Mutating a nanobody against the sulfurtransferase TusA

The target is TusA from Burkholderiales: MTEVHFDQVVEAQNLLCPLPILKAKKALSTMESGQVLKVLTTDPKAMGDFQAFCAQSKNQLLAQRDSGATTEHYIQRR

The starting nanobody (VHH) is: EVQLLESGGGEVQPGGSLRLSCAASGFTFSDYSMSWYRQAPGKQREWVSIISRRGSTYYAESVKGRFTISRDNAKNTLYLQMSSLRAEDTAVYYCARAPAPDLILGPGGDGYWGQGTLVTVKP

Predicted starting complex, target first:
């Protein structure tokens, strides 16, 4: 499994839309520009939700990982 | 070396259809999740669709019901069937692969991108 750099992590497993986005927004607001947030989710909607969130908020979605039960989202703070 | 070559773009009338292809080489295609992105002039690169290495498909809301992503692992080819095309679909379409088999490339990430194929929806 390829390691992806991150500075902070948000645990959002077993949460449904919109809660993972809200937790990610809160964490990003405390981070400096350029820092990377890793978000862990299990909601199948999260894959598309984080794509849309990053496009709208101008935070950069660097990568996602689909590990079956868990999906990871790596977001660079604007 | 990893190569991704898009084809199938062109001019089409509103309501028309196009099928984009992405020929992949230099890696074990079936091991990787693949993505389509697009970029209209003056806009940032926008996610269109993802097909995971396990075959799960995901779509941007703006294309759901009109676009279908698929892959043919025997031909090392990724496809995007586009139907009911609209003017806002005009863009250069890129096929993309993340740097690792278990990753899906985000629009801001490091990875492998094709050179793109232009789709123009004319009035």
């Amino acid at each position: 499994m390829t390691e992806v750099h991150f500075d902070q992590v948000v645990e959002a497993q077993n949460l449904l839309c919109p809660l993972p986005i809200l937790k990610a927004k809160k964490a990003l607001s405390t981070m400096e520009s350029g820092q990377v947030l890793k978000v862990l989710t299990t909601d199948p909607k999260a894959m598309g939700d984080f794509q849309a969130f990053c496009a709208q908020s101008k935070n950069q979605l660097l990568a996602q990982r689909d590990s079956g039960a868990t999906t990871e989202h790596y977001i660079q703070r604007r | 070396e990893v190569q991704l070559l898009e084809s199938g773009g062109g001019e089409v009338q509103p309501g028309g259809s196009l099928r984009l292809s992405c020929a992949a080489s230099g890696f074990t295609f079936s091991d990787y999740s693949m993505s389509w992105y697009r970029q209209a002039p003056g806009k940032q690169r926008e996610w269109v669709s993802i097909i995971s290495r396990r075959g799960s498909t995901y779509y941007a809301e703006s294309v759901k019901g009109r676009f279908t992503i698929s892959r043919d692992n025997a031909k090392n080819t990724l496809y995007l069937q586009m139907s009911s095309l609209r003017a806002e679909d005009t863009a250069v379409y890129y096929c993309a692969r993340a740097p690792a088999p278990d990753l899906i490339l985000g629009p801001g990430g490091d990875g492998y991108w094709g050179q793109g194929t232009l789709v123009t929806v004319k009035p």

Residues are numbered sequentially along each chain, not by an antibody scheme. The site on TusA includes a helix bearing Met47, Gly48 and Gln51, a strand from Gln60 to Asp66, and the N-terminal residues. The nanobody's CDR3 runs along the strand and reaches the N-terminus, while its framework Trp47 and part of CDR2 rest on the helix.

Nothing here is measured: all structures and effects on binding are computed. Each design is compared with the parent sequence, the best so far, and its mutations are kept only if it ranks better.

1. Y58S, in CDR2, ranks far worse than the starting sequence. Tyr58 lies against target Met47, and with serine the model finds no reliable pose. Aromatic rings pair well with methionine, and serine is probably too small to cover it.

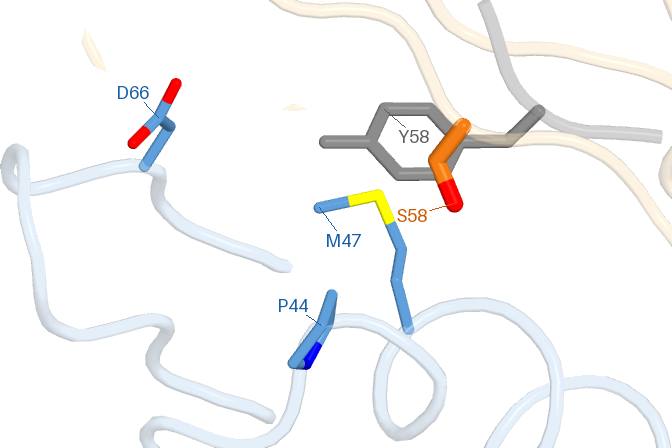
Y58S near target Pro44, Met47 and Asp66, with the old side chain gray, the new one orange and target residues blue. Dashes in these pictures mark polar contacts in a single prediction; a bond that most other predictions lack is treated as absent in the text.

2. D102Y with G109M, both in CDR3, is predicted to impair binding severely. Asp102 forms a salt bridge with target Arg65, while Gly109 only grazes target Leu61 and Leu62. The mutant cannot be placed with confidence. Losing the charge is a plausible cause, though either mutation could be responsible.

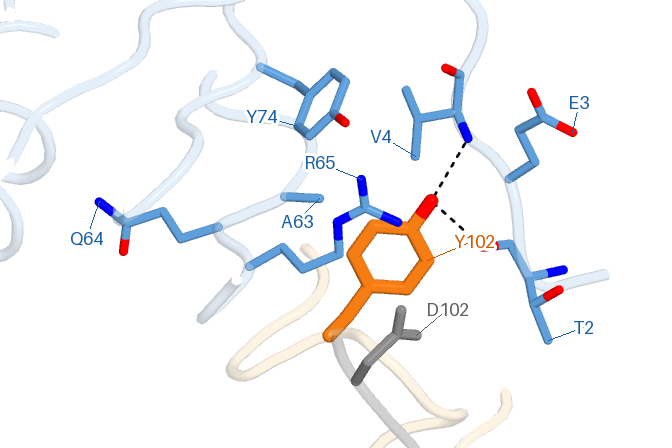
D102Y with nearby target residues, including Thr2, Val4 and Arg65.

3. G108L with G109L comes out far behind in the prediction. Gly108 makes a backbone hydrogen bond with target Leu61, and the double mutant has no convincing pose. This stretch of CDR3 may need glycine's small size or backbone freedom.

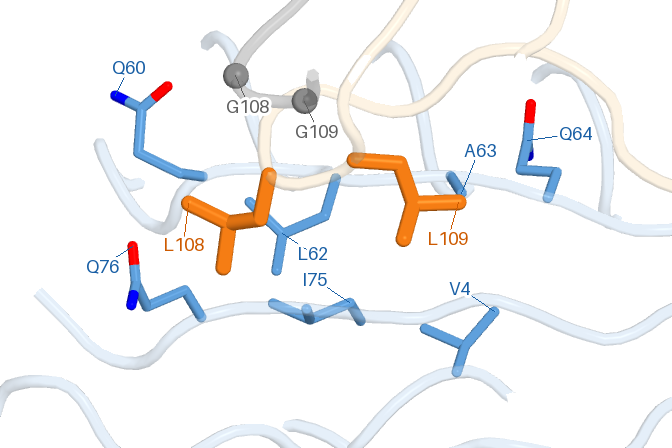
G108L and G109L laid onto the parent's pose, near target Gln60, Leu62 and Ala63.

4. L105H, in CDR3, ranks worse. Leu105 only brushes target Leu62, whereas histidine rests on target Leu61 and bonds through its backbone to target Gln64. However, binder Gly106 loses its backbone hydrogen bond to target Leu62, which may outweigh those gains.

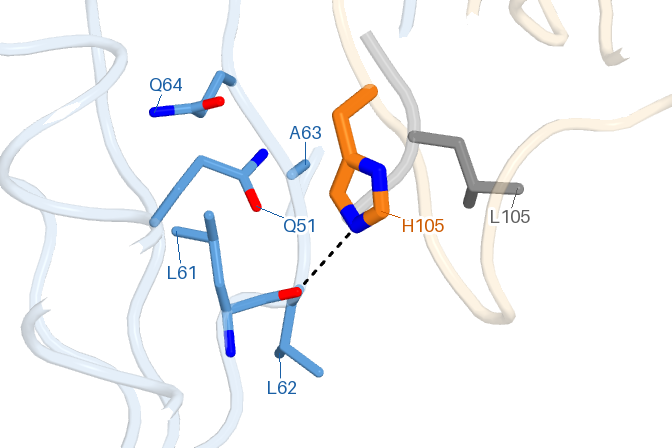
L105H beside target Gln51 and Leu61 to Gln64.

5. S52G, in CDR2, is predicted to be tolerated, ranking about level with the parent sequence, which is retained. Ser52 scarcely reaches target Asp66, and glycine has no lasting contact, so the serine hydroxyl seems to contribute little.

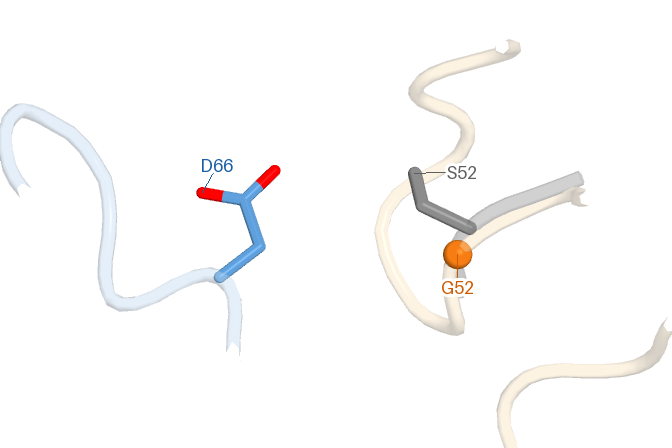
S52G and target Asp66.

6. S52T outperforms the parent sequence in silico and is carried forward. Threonine meets target Asp66 as lightly as serine does, so the contacts do not explain the gain. Its branched side chain might steady CDR2.

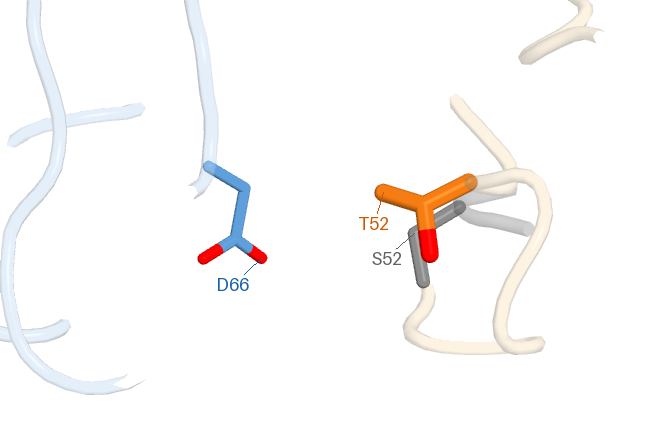
S52T and target Asp66.

7. I50M in CDR2 with I104D in CDR3 is predicted to be highly damaging. Binder position 50 makes only marginal contact in both models. Asp104 keeps the backbone hydrogen bond to target Gln64 but loses isoleucine's packing against target Met47 and Gln64. A charge probably suits this largely nonpolar spot poorly, although I50M may share the blame.

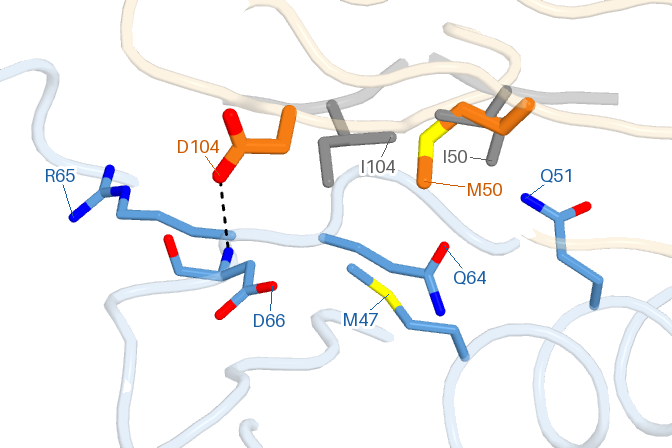
I104D and I50M near target Met47, Gln51 and Gln64.

8. I104Y ranks far worse. Tyrosine preserves isoleucine's contacts with target Met47 and Gln64, backbone bond included, and also reaches target Asp66. No lost contact accounts for the result; the space may simply fit a compact aliphatic group better than a long ring with a polar tip.

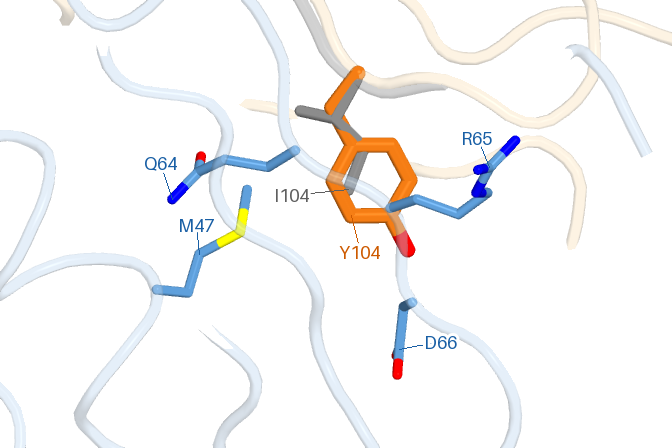
I104Y among target Met47, Gln64, Arg65 and Asp66.

9. Y58I with G106L underperforms by a wide margin in silico. Ile58 still meets target Met47 and adds target Pro44, but lacks the hydrogen bond that Tyr58 makes to target Asp66 in this parent. Leu106 trades the backbone bond with target Leu62 for packing along the strand. Despite new bonds to target Asp66 elsewhere, binder Ala100, Leu103 and Pro107 each lose a contact, suggesting that CDR3 sits less well.

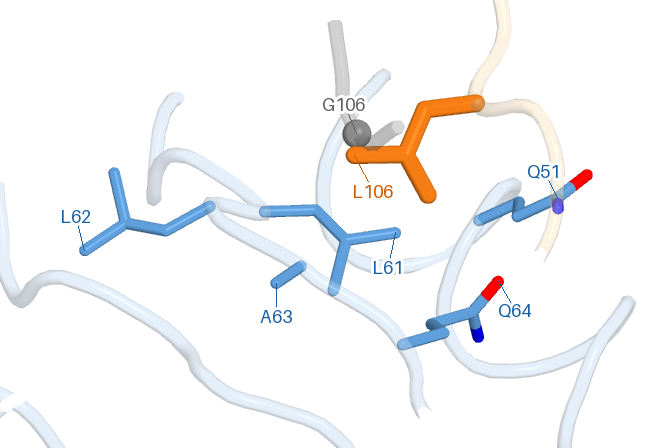
G106L beside target Gln51 and Leu61 to Gln64.

10. P99L, in CDR3, is predicted to improve binding and joins S52T in the parent sequence. Neither residue touches the target consistently, so any benefit is presumably indirect. Removing proline's ring constraint may let the loop settle more comfortably.

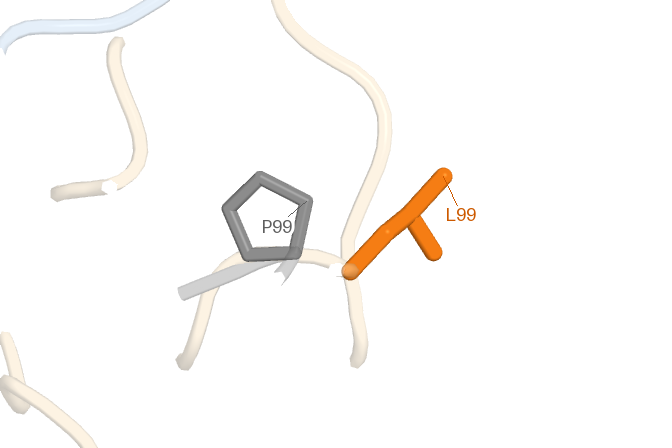
P99L, with no target residue close enough to be drawn.

11. L105W comes out far behind in the prediction. Where leucine skims target Gln51 and Leu62, tryptophan lies across target Leu61, Leu62 and Ala63. Binder Ile104 gains contacts too, but Leu103 leaves target Val4, and Gly106 loses its bond to target Leu62. Histidine costs that same bond, so a ring here seems to disturb the backbone pairing.

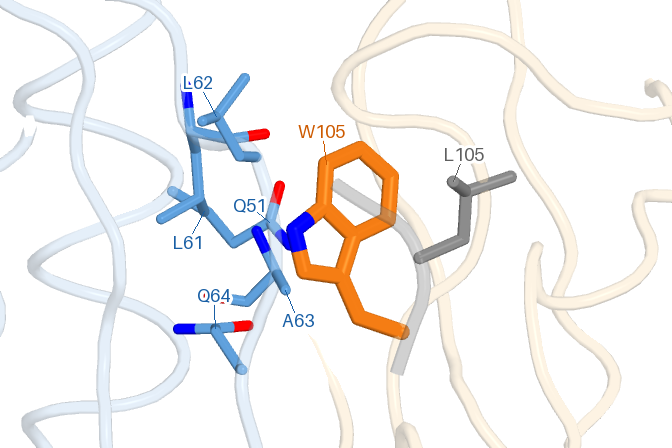
L105W beside target Gln51 and Leu61 to Gln64.

12. D102R is predicted to impair binding greatly. In this parent, Asp102 hydrogen-bonds to target Thr2 and pairs with target Arg65. Arginine gives these up for just a backbone bond to target Asp66. Replacing an attractive charge with a repulsive one near target Arg65 is the likely problem.

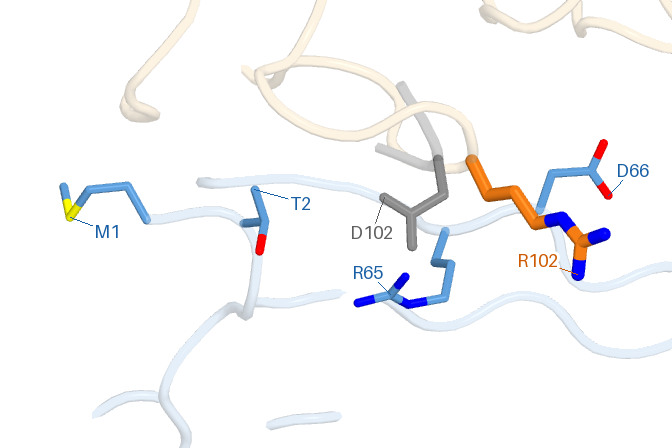
D102R with target Met1, Thr2, Arg65 and Asp66.

13. I50V with P107N ranks better, and both mutations enter the parent sequence. The shorter Val50 loses isoleucine's contact with target Met47. In CDR3, Asn107 replaces proline's packing against target Leu61 with a backbone hydrogen bond to it. Asparagine has the backbone NH that proline lacks, which may help it pair with the strand, but neither mutation is tested alone.

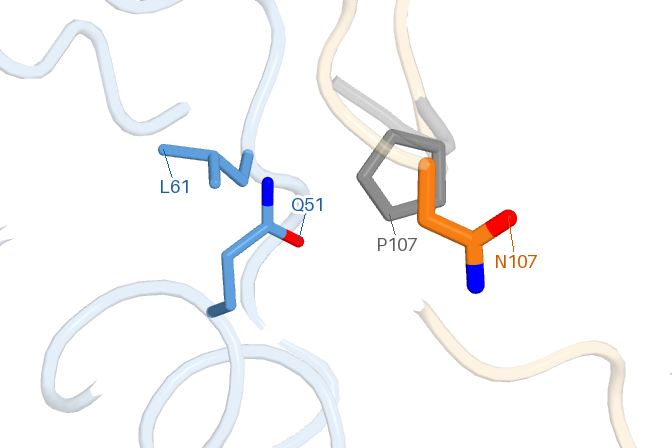
P107N near target Gln51 and Leu61.

14. G108L with G109L, now on the updated parent sequence, ranks far worse. Leu108 contacts target Gln60 and Leu62 but forfeits the backbone bond to target Leu61, and Leu109 finds no stable partner. Contacts form elsewhere with target Arg65 and Asp66, while others with target Thr2, Val4 and Gly48 disappear. The added bulk appears to unseat the loop.

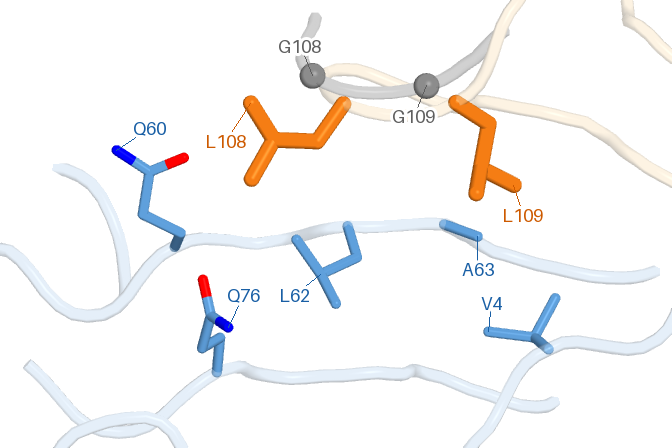
G108L and G109L, with the old binder laid onto the new pose, near target Gln60, Leu62 and Ala63.

15. D102I is predicted to be very damaging. The modelled complex becomes uncertain, and isoleucine's side chain can supply neither aspartate's hydrogen bonds to target Thr2 nor its salt bridge with target Arg65. Since isoleucine is neutral, this suggests that losing those interactions is costly even without repulsion.

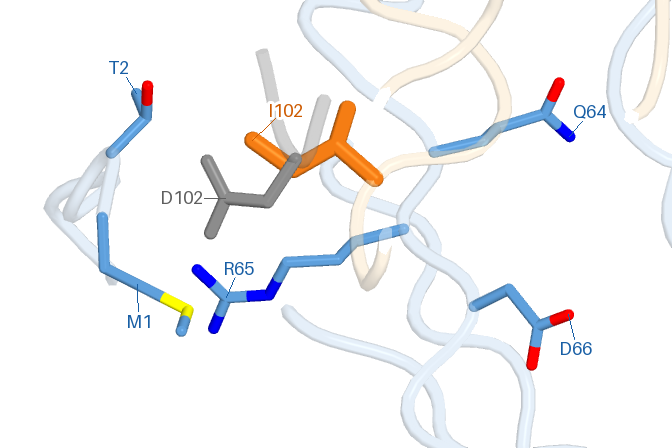
D102I near target Met1, Thr2 and Arg65.

16. Y58F with G106L underperforms heavily in silico. The pose shifts, and Phe58 meets target Gln51 instead of Met47. Leu106 lies along the strand and this time keeps the bond to target Leu62. Binder Asp102 and Asn107 gain contacts, but Trp47 loses its hold on the helix and Ala100 leaves target Thr2. The missing hydroxyl, the bulk at position 106, or both could drive the shift.

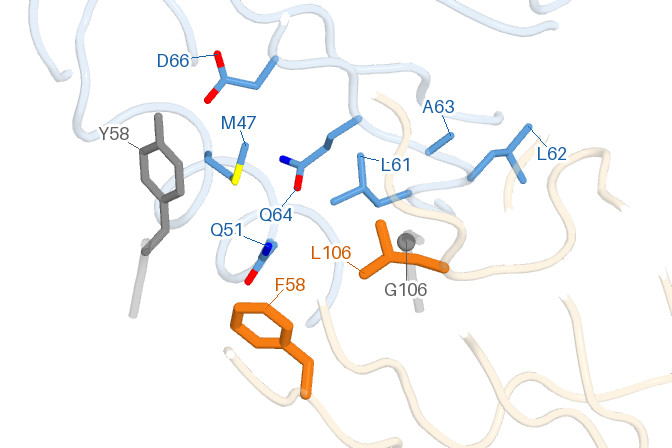
G106L and Y58F with target residues including Met47, Gln51, Leu62 and Asp66.

The best design carries I50V, S52T, P99L and P107N. It ranks far better than the starting nanobody, and its interface is predicted with confidence. Its sequence is: EVQLLESGGGEVQPGGSLRLSCAASGFTFSDYSMSWYRQAPGKQREWVSVITRRGSTYYAESVKGRFTISRDNAKNTLYLQMSSLRAEDTAVYYCARALAPDLILGNGGDGYWGQGTLVTVKP

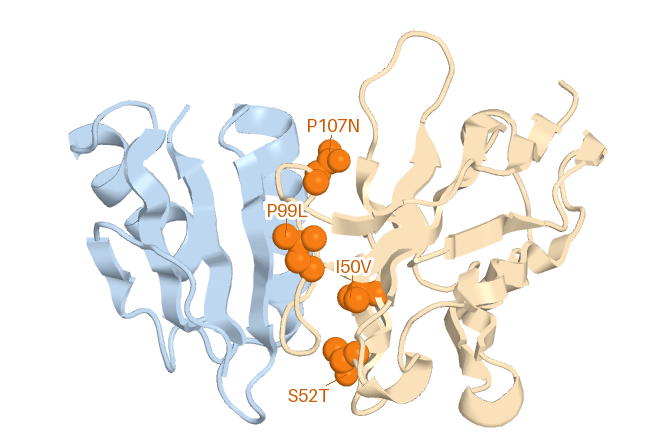
The whole final complex, with TusA pale blue, the nanobody pale orange and the side chains that differ from the start as orange spheres.

The predictions favor a binder whose CDR3 backbone pairs with the TusA strand: Ile104 with target Gln64, Gly106 with target Leu62, and Asn107 and Gly108 with target Leu61. Among side chains, they favor a small acid at 102 for target Arg65 and Thr2, and a compact hydrophobic residue at 104 and tyrosine at 58 for target Met47. Binder Trp47, Arg54, Ala100 and Leu103 also contribute contacts, though they are never varied.

The predicted gains come from modest changes around this core: threonine at 52, leucine at 99, and valine at 50 together with asparagine at 107. The predictions disfavor removing the acid at 102, shrinking Tyr58 to serine, and placing rings at 104 or 105. Bulky replacements for the glycines at 106, 108 and 109 also fare poorly, although each is tested only alongside another mutation. On this target, extra side-chain contact appears to be worth less than an undisturbed fit between loop and strand.